Designing an antibody Fv against a Bacteroidota endonuclease

The target is an endonuclease from Bacteroidota, possibly a single domain of it: MSEQQPYTVYALESESSGMLYIGFTEDVTRRLREHNAGKSKFTKGYRPWKLVYTEVVFGRKEARNREKFLKTSSGKKWLKEILKDGPIVQGIPASSADRE

The starting Fv, numbered sequentially along each of VH and VL, is: VH: DVQLQESGPSLVKPSQTLSLTCSVTGDSIGMIGWSWIRKFPGNRLEYMGFVTYSGQALYNPSLKSRISITRDTSKNQYYLDLNSVTTEDTATYYCANGQLVYWGQGTLVTVSA VL: DIVLTQSPATLSVTPGNSVSLSCRASQSVDIFLHWYQQKSHESPRLLIKYADQRASGIPSRFSGSGSGTDFTLSINSVETEDFGMYFCQQSYKFPFTFGGGTKLEIK

Predicted complex (target, then binder):
Amino acid sequence: MSEQQPYTVYALESESSGMLYIGFTEDVTRRLREHNAGKSKFTKGYRPWKLVYTEVVFGRKEARNREKFLKTSSGKKWLKEILKDGPIVQGIPASSADRE
Amino acid sequence: DVQLQESGPSLVKPSQTLSLTCSVTGDSIGMIGWSWIRKFPGNRLEYMGFVTYSGQALYNPSLKSRISITRDTSKNQYYLDLNSVTTEDTATYYCANGQLVYWGQGTLVTVSA
Amino acid sequence: DIVLTQSPATLSVTPGNSVSLSCRASQSVDIFLHWYQQKSHESPRLLIKYADQRASGIPSRFSGSGSGTDFTLSINSVETEDFGMYFCQQSYKFPFTFGGGTKLEIK
Repeated sequence: MSEQQPYTVYALESESSGMLYIGFTEDVTRRLREHNAGKSKFTKGYRPWKLVYTEVVFGRKEARNREKFLKTSSGKKWLKEILKDGPIVQGIPASSADRE
Repeated sequence: DVQLQESGPSLVKPSQTLSLTCSVTGDSIGMIGWSWIRKFPGNRLEYMGFVTYSGQALYNPSLKSRISITRDTSKNQYYLDLNSVTTEDTATYYCANGQLVYWGQGTLVTVSA
Repeated sequence: DIVLTQSPATLSVTPGNSVSLSCRASQSVDIFLHWYQQKSHESPRLLIKYADQRASGIPSRFSGSGSGTDFTLSINSVETEDFGMYFCQQSYKFPFTFGGGTKLEIK
């Protein structure tokens, strides 16, 4: 069941613009280094990038499907909400302003 | 906001199966991955395994033959089954999301005759 | 498995002073090192993700640094609410692992 090749589905946030870039890879360490070295035309103009999200999935098709969802406007909106909701997980939100 | 709550027995006999439920509110469990972690007496934490957003699981090799993590998206719950327990499985069990940001409050399970 | 060794095991500090907690990995974990706080009778609380990024809602007195094998959690001007256990955790290679913890206590 979980014996397919693992992939990391990841999100980068541009430090200069706040833009999110979504990808998947077998080697996120190498891929992040490549993005910050300007080796991808879609990401070099918004360097530097920081890694803000990772998840493990199994199988290339599953990783591509997850990447496609996270690239949608609703997927990115959901991801930004998850990235905002840090250590308040004990049932009480950090601030009511964060719900706006 | 996402909230997690562990439930299940607090006492299990050796050789039995430890079964726990994590109930999730505030988001659908199908949107992200979910984990089980345990803390032994003496403050040692062990990552037990996770289930992906699509229901695929990966287990710590130390537990592979004994552990199962499953879910029921219609109930917004996911589960831990740990077979053939011994007293060494006595620990506080936590459910958490895959990135270990949202944690339940923990439930102590004692394995004793 | 990747072993995370935290030092010191216990750190006594007077509120208002600053401290640094160490986490050393048995092999490189790149930036995939995270820090948690756990107070008595509570669940772990994420402080720092990916070595140096404060989690949402975490006071600016907490900061993280390092990459590879050597990581530091710094707490400037420790407050009484900061006492408790601190754990590092790596997400570089499965199985993910935790350090043995540092207890921060009042001097």

All structures here are computed models, so read every effect on binding as a prediction rather than a measurement.

The first mutant, VH I32->N/G98->S, is predicted to strengthen binding over the starting design. VH N32 rests against target W78 as the isoleucine did, and VH position 98 has no lasting target contact before or after. The pose shifts, and VH Q99 gains contact with target I82 while losing a hydrogen bond to the target T54 backbone. The benefit may be indirect and cannot be assigned to either replacement. This mutant becomes the reference, the design on which the next is built.

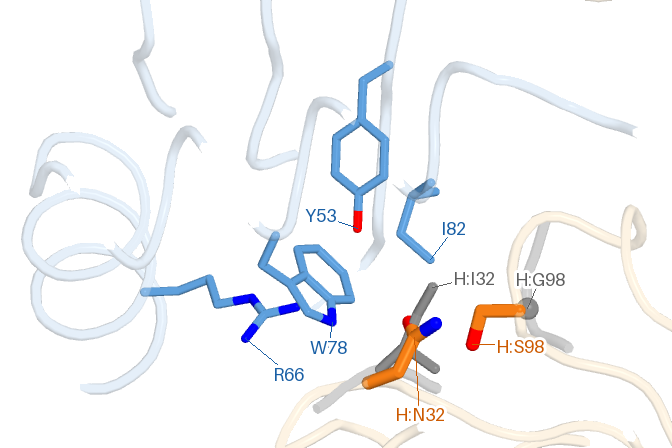
VH I32->N/G98->S near target Y53, W78 and I82, with old side chains gray, new ones orange and target residues blue. Here and below, any dashes link polar atoms that lie close in one sampled model; the text goes by what most predictions agree on, which may be fewer bonds.

VH D27->Y/T52->I/L58->F underperforms the reference in silico by a wide margin and is dropped. In the reference, VH D27 hydrogen-bonds to target W78, while VH T52 and L58 lie against target F58. The mutant cannot be placed reliably on the target. Added bulk or the loss of the aspartate could be responsible, but there are no trustworthy new contacts to tell us.

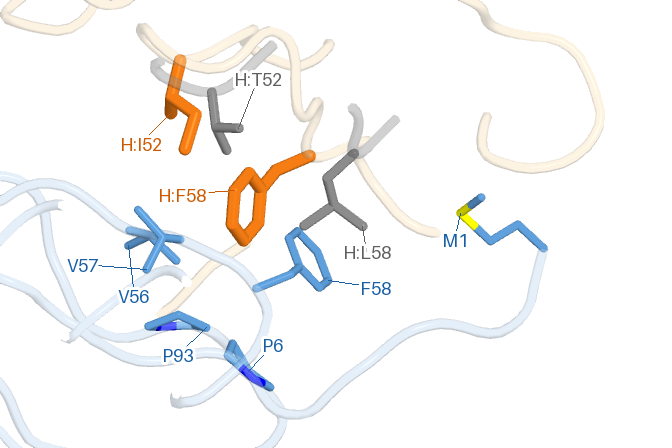
VH T52->I/L58->F with target V56, V57 and F58.

With VL F96->W, predicted binding is essentially unchanged. The phenylalanine only grazes target V56, and the larger indole makes fuller contact, while VH Q56 loses a hydrogen bond to target S2. Extra contact need not bring a net gain, and the reference stands.

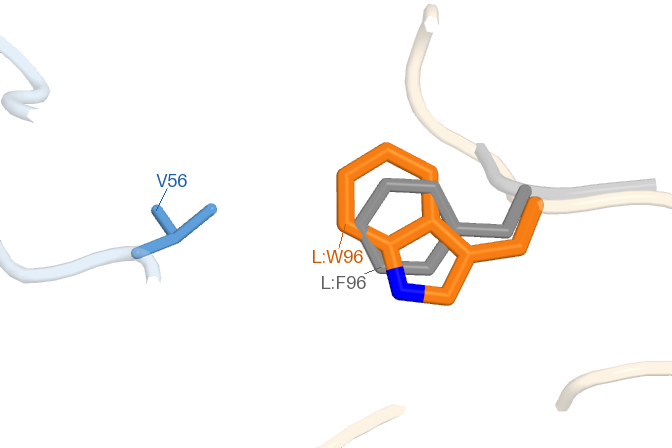
VL F96->W beside target V56.

VH M31->I/L58->Y with VL F94->L outperforms the reference in silico. VH I31 keeps the methionine's backbone hydrogen bond to target R66 and its contacts with target F69 and W78. VH Y58 stays on target F58 but leaves target M1, and VL L94 reaches target F58, where the phenylalanine had no stable partner. As the pose shifts, VH S54 gains a hydrogen bond to target E62. Better enclosure of the target F58 ring is a plausible cause, though no replacement is isolated. All three carry forward.

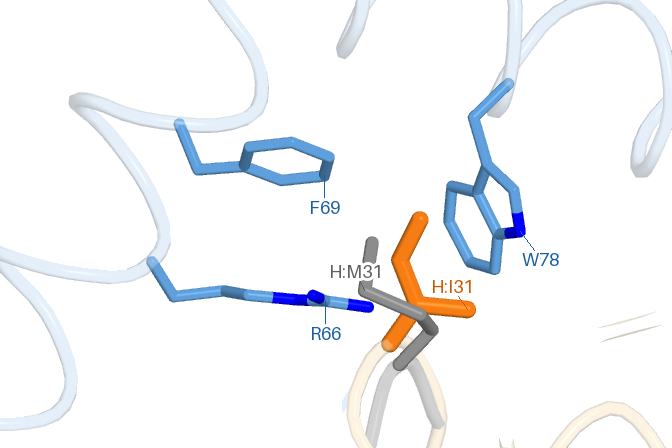
VH M31->I with target R66, F69 and W78.

VH I31->V/Y53->N/Q99->V is predicted to weaken binding and is set aside. VH V31 preserves the isoleucine's contacts. VH Y53, however, lay against target V57 and R66 and hydrogen-bonded to target E62, and the shorter asparagine retains only R66. VH V99 still touches target Y53 but lacks the glutamine's hydrogen bond to it and its contact with target I82. The losses at VH 53 and 99 are the likelier explanation.

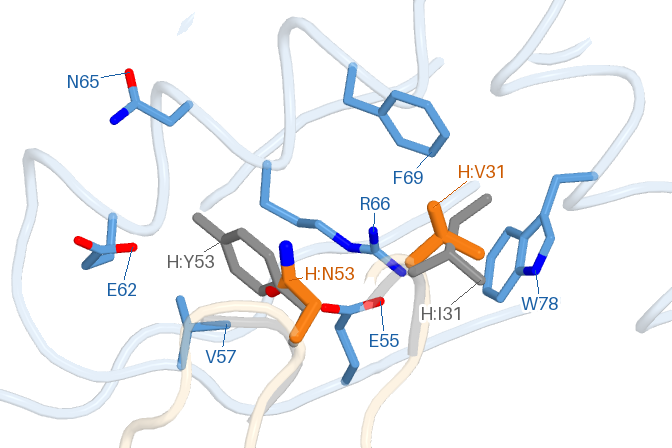
VH I31->V/Y53->N with target V57, E62, R66, F69 and W78.

The mutant VH N32->V/V101->Y also underperforms in silico, so the reference stays. VH position 32 still meets target W78, while VH position 101 moves from target D85 to I82. The pose shifts, and the hydrogen bond from VH D27 to target W78 disappears. The tyrosine may be too bulky here, but the valine could also contribute.

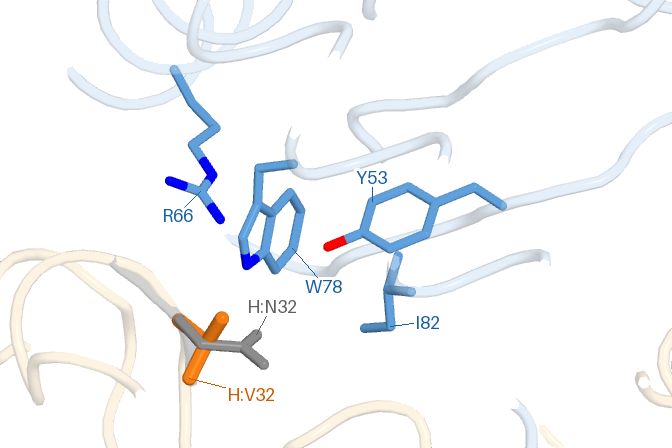
VH N32->V with target Y53, R66, W78 and I82.

VL L94->I leaves predicted binding about level and is not kept. Both isomers lie against target F58, which suggests that this aliphatic contact is insensitive to where the side chain branches.

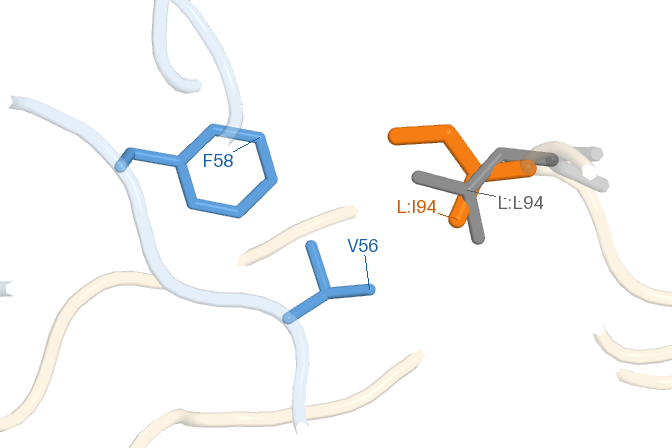
VL L94->I with target V56 and F58.

For VH Q99->Y/V101->I, the prediction is much weaker binding. VH Y99 gives up the glutamine's hydrogen bond to target Y53 and its contact with target I82, settling against target I88 instead. VH I101 loses touch with target D85. In the shifted pose, VH D27 also releases target W78, and VH Y102 leaves target G86 and P87. This part of CDR-H3 seems to accommodate added bulk poorly, and neither replacement is retained.

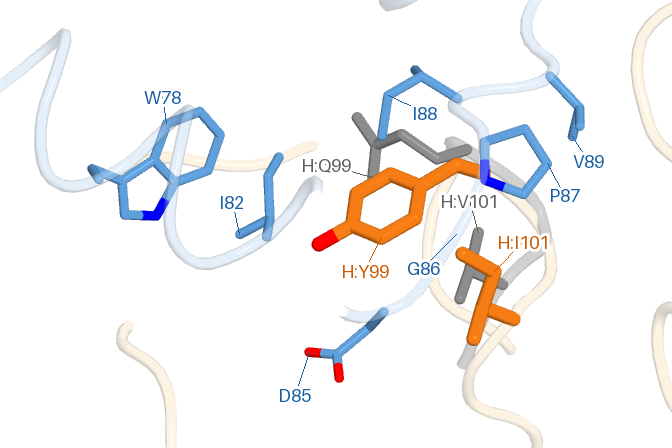
VH Q99->Y/V101->I with target I82, D85 and I88.

VL S56->T/Y92->R performs about as well as the reference in silico. The threonine keeps the serine's hydrogen bonds with target K84 and D85 and adds a side-chain bond to D85. At VL 92, arginine merely brushes target T29, as tyrosine did. The added bond may gain little because it replaces bonds to water. The reference is unchanged.

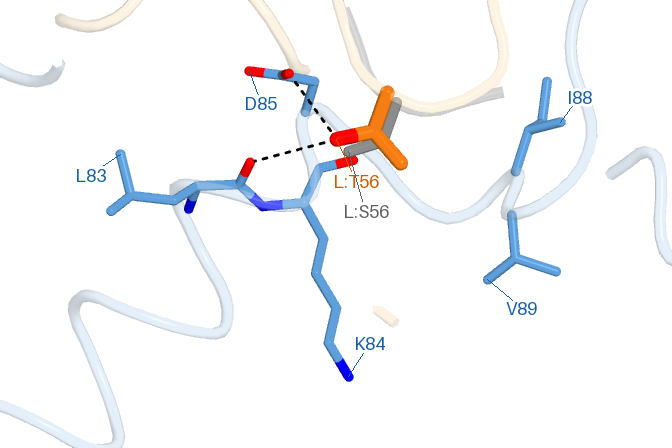
VL S56->T with target K84 and D85.

VH V101->N is likewise predicted to be neutral and is not adopted. Valine simply touches target D85, whereas asparagine hydrogen-bonds to D85 and the target I82 backbone, and its own backbone pairs with target G86. Meanwhile VH Q99 loses contact with target I82, and VL K49 slips away from target D85. These losses, and the cost of stripping water from an amide, may offset the new bonds.

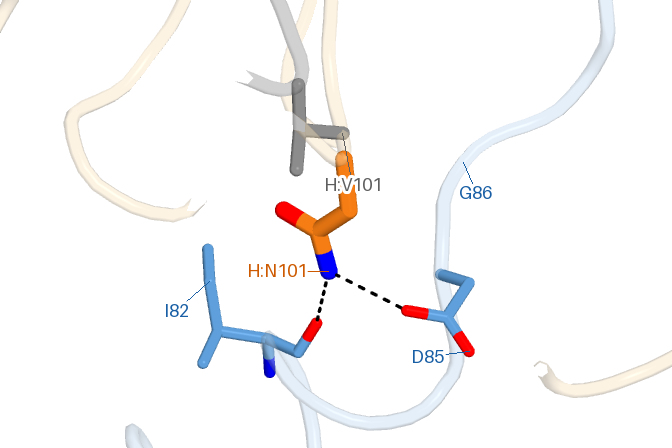
VH V101->N with target I82, D85 and G86.

Combining VH Y53->H with VL Y50->V is predicted to weaken binding. Like asparagine earlier, histidine at VH 53 keeps target R66 but loses V57 and E62. VL Y50 lay along the target strand from L51 to T54, hydrogen-bonding to both the backbone and side chain of T54. Valine abandons that strand for target V89 as the pose shifts. Each tyrosine offers a broad ring and a hydroxyl, so either loss could matter, and both tyrosines stay.

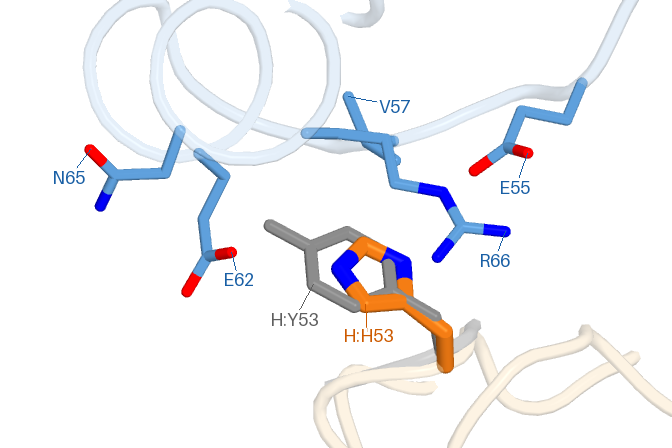
VH Y53->H with target V57, E62 and R66.

The single replacement VL F32->L is predicted to strengthen binding and gives the new reference. The phenylalanine touched target V28 and L51, whereas leucine sits against target T29. Nearby, VL D30 trades its hydrogen bond to target T29 for a salt bridge with target R33, and VL Y92 closes in on T29. The smaller side chain probably lets these loops fit more closely against the target helix.

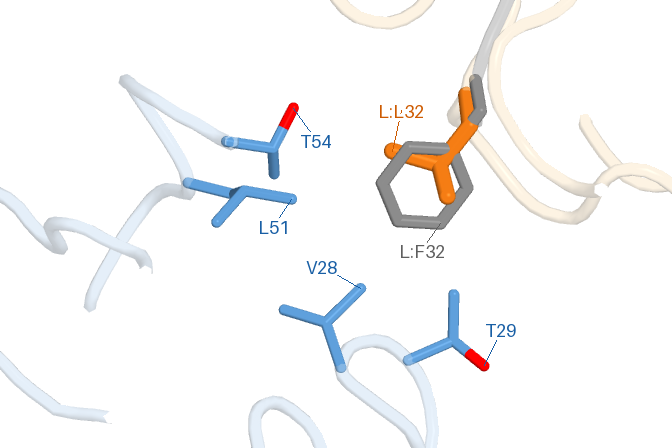
VL F32->L with target V28, T29 and L51.

VH N32->T/Y58->I with VL D30->E makes no clear difference in silico and is passed over. Each new residue keeps its predecessor's partner: VH T32 meets target W78, VH I58 meets target F58, and VL E30 forms the salt bridge with target R33. VH F50 and T52 lose contact with target F58, at no evident net cost.

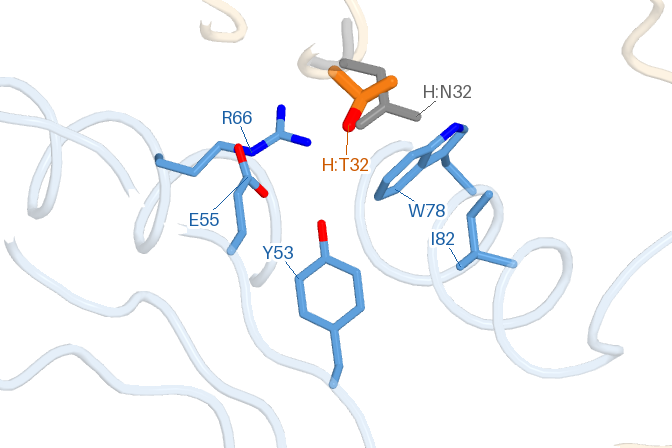
VH N32->T with target Y53, R66 and W78.

Predicted binding holds roughly steady with VH I31->N. Asparagine loses the contact with target F69 but keeps target W78 and the hydrogen bond to target R66. That bond comes from the backbone, which may explain why it survives every side chain tried here. The reference keeps its isoleucine.

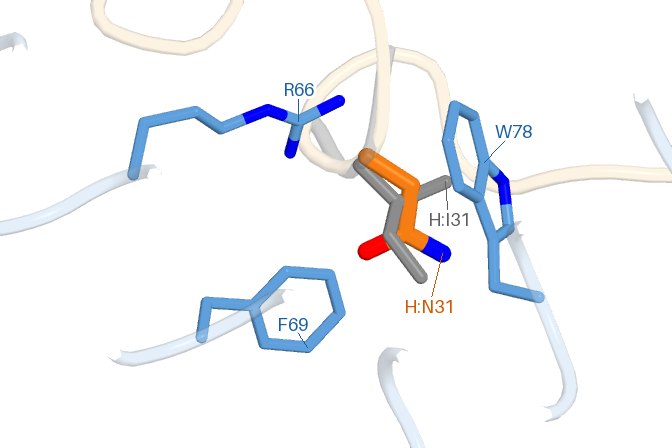
VH I31->N with target R66, F69 and W78.

VH Q56->R with VL K49->N underperforms in silico and is discarded. The arginine preserves the glutamine's contacts with target F58, adds a hydrogen bond to target Q4 and reaches target E62, although VH Y53 loses a hydrogen bond to E62. The short, neutral VL N49 forfeits the lysine's salt bridge with target D85. Either the lost charge pair or the rearrangement around target E62 could account for the result.

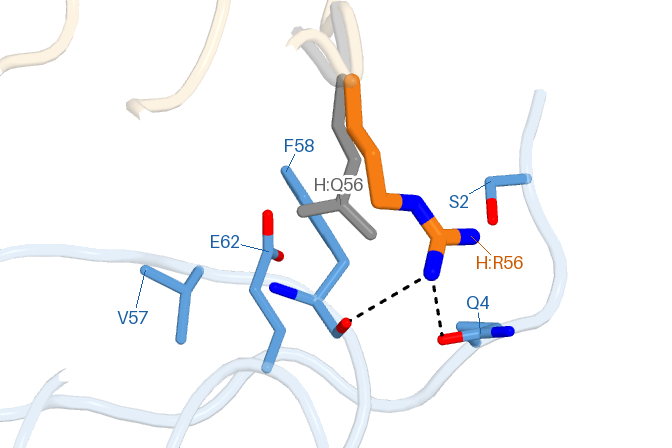
VH Q56->R with target Q4, F58 and E62.

The best design overall is the reference established by VL F32->L, which also carries VH M31->I/I32->N/L58->Y/G98->S and VL F94->L. It far outperforms the starting design in silico, and its interface is modeled with confidence: VH: DVQLQESGPSLVKPSQTLSLTCSVTGDSIGINGWSWIRKFPGNRLEYMGFVTYSGQAYYNPSLKSRISITRDTSKNQYYLDLNSVTTEDTATYYCANSQLVYWGQGTLVTVSA VL: DIVLTQSPATLSVTPGNSVSLSCRASQSVDILLHWYQQKSHESPRLLIKYADQRASGIPSRFSGSGSGTDFTLSINSVETEDFGMYFCQQSYKLPFTFGGGTKLEIK

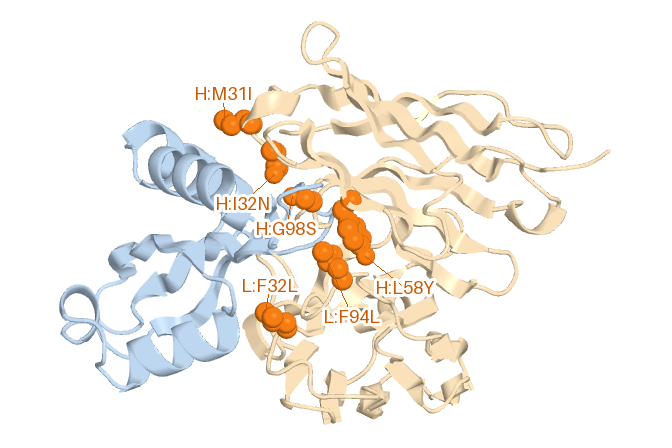
The final complex, with the target pale blue, the Fv pale orange and side chains that differ from the start as orange spheres.

The predictions favor a binder that pairs rings with hydrogen-bonding groups: tyrosine at VH 53 for target V57, E62 and R66, and tyrosine at VL 50 for the target L51 to T54 strand. They favor glutamine at VH 99 for target Y53, aspartate at VH 27 for target W78, and lysine at VL 49 for target D85. Since these residues were replaced only in combinations, their individual importance is inferred.

Around target F58, the favored side chains are tyrosine or isoleucine at VH 58 and leucine or isoleucine at VL 94. Near target T29 and R33, leucine is preferred to phenylalanine at VL 32, with an acid at VL 30. VH 31 and 32 accept modest side chains, including polar ones, beside target W78. The predictions argue against shortening the key tyrosines, adding aromatic bulk at VH 99 or 101, and gaining new contacts at the expense of established ones.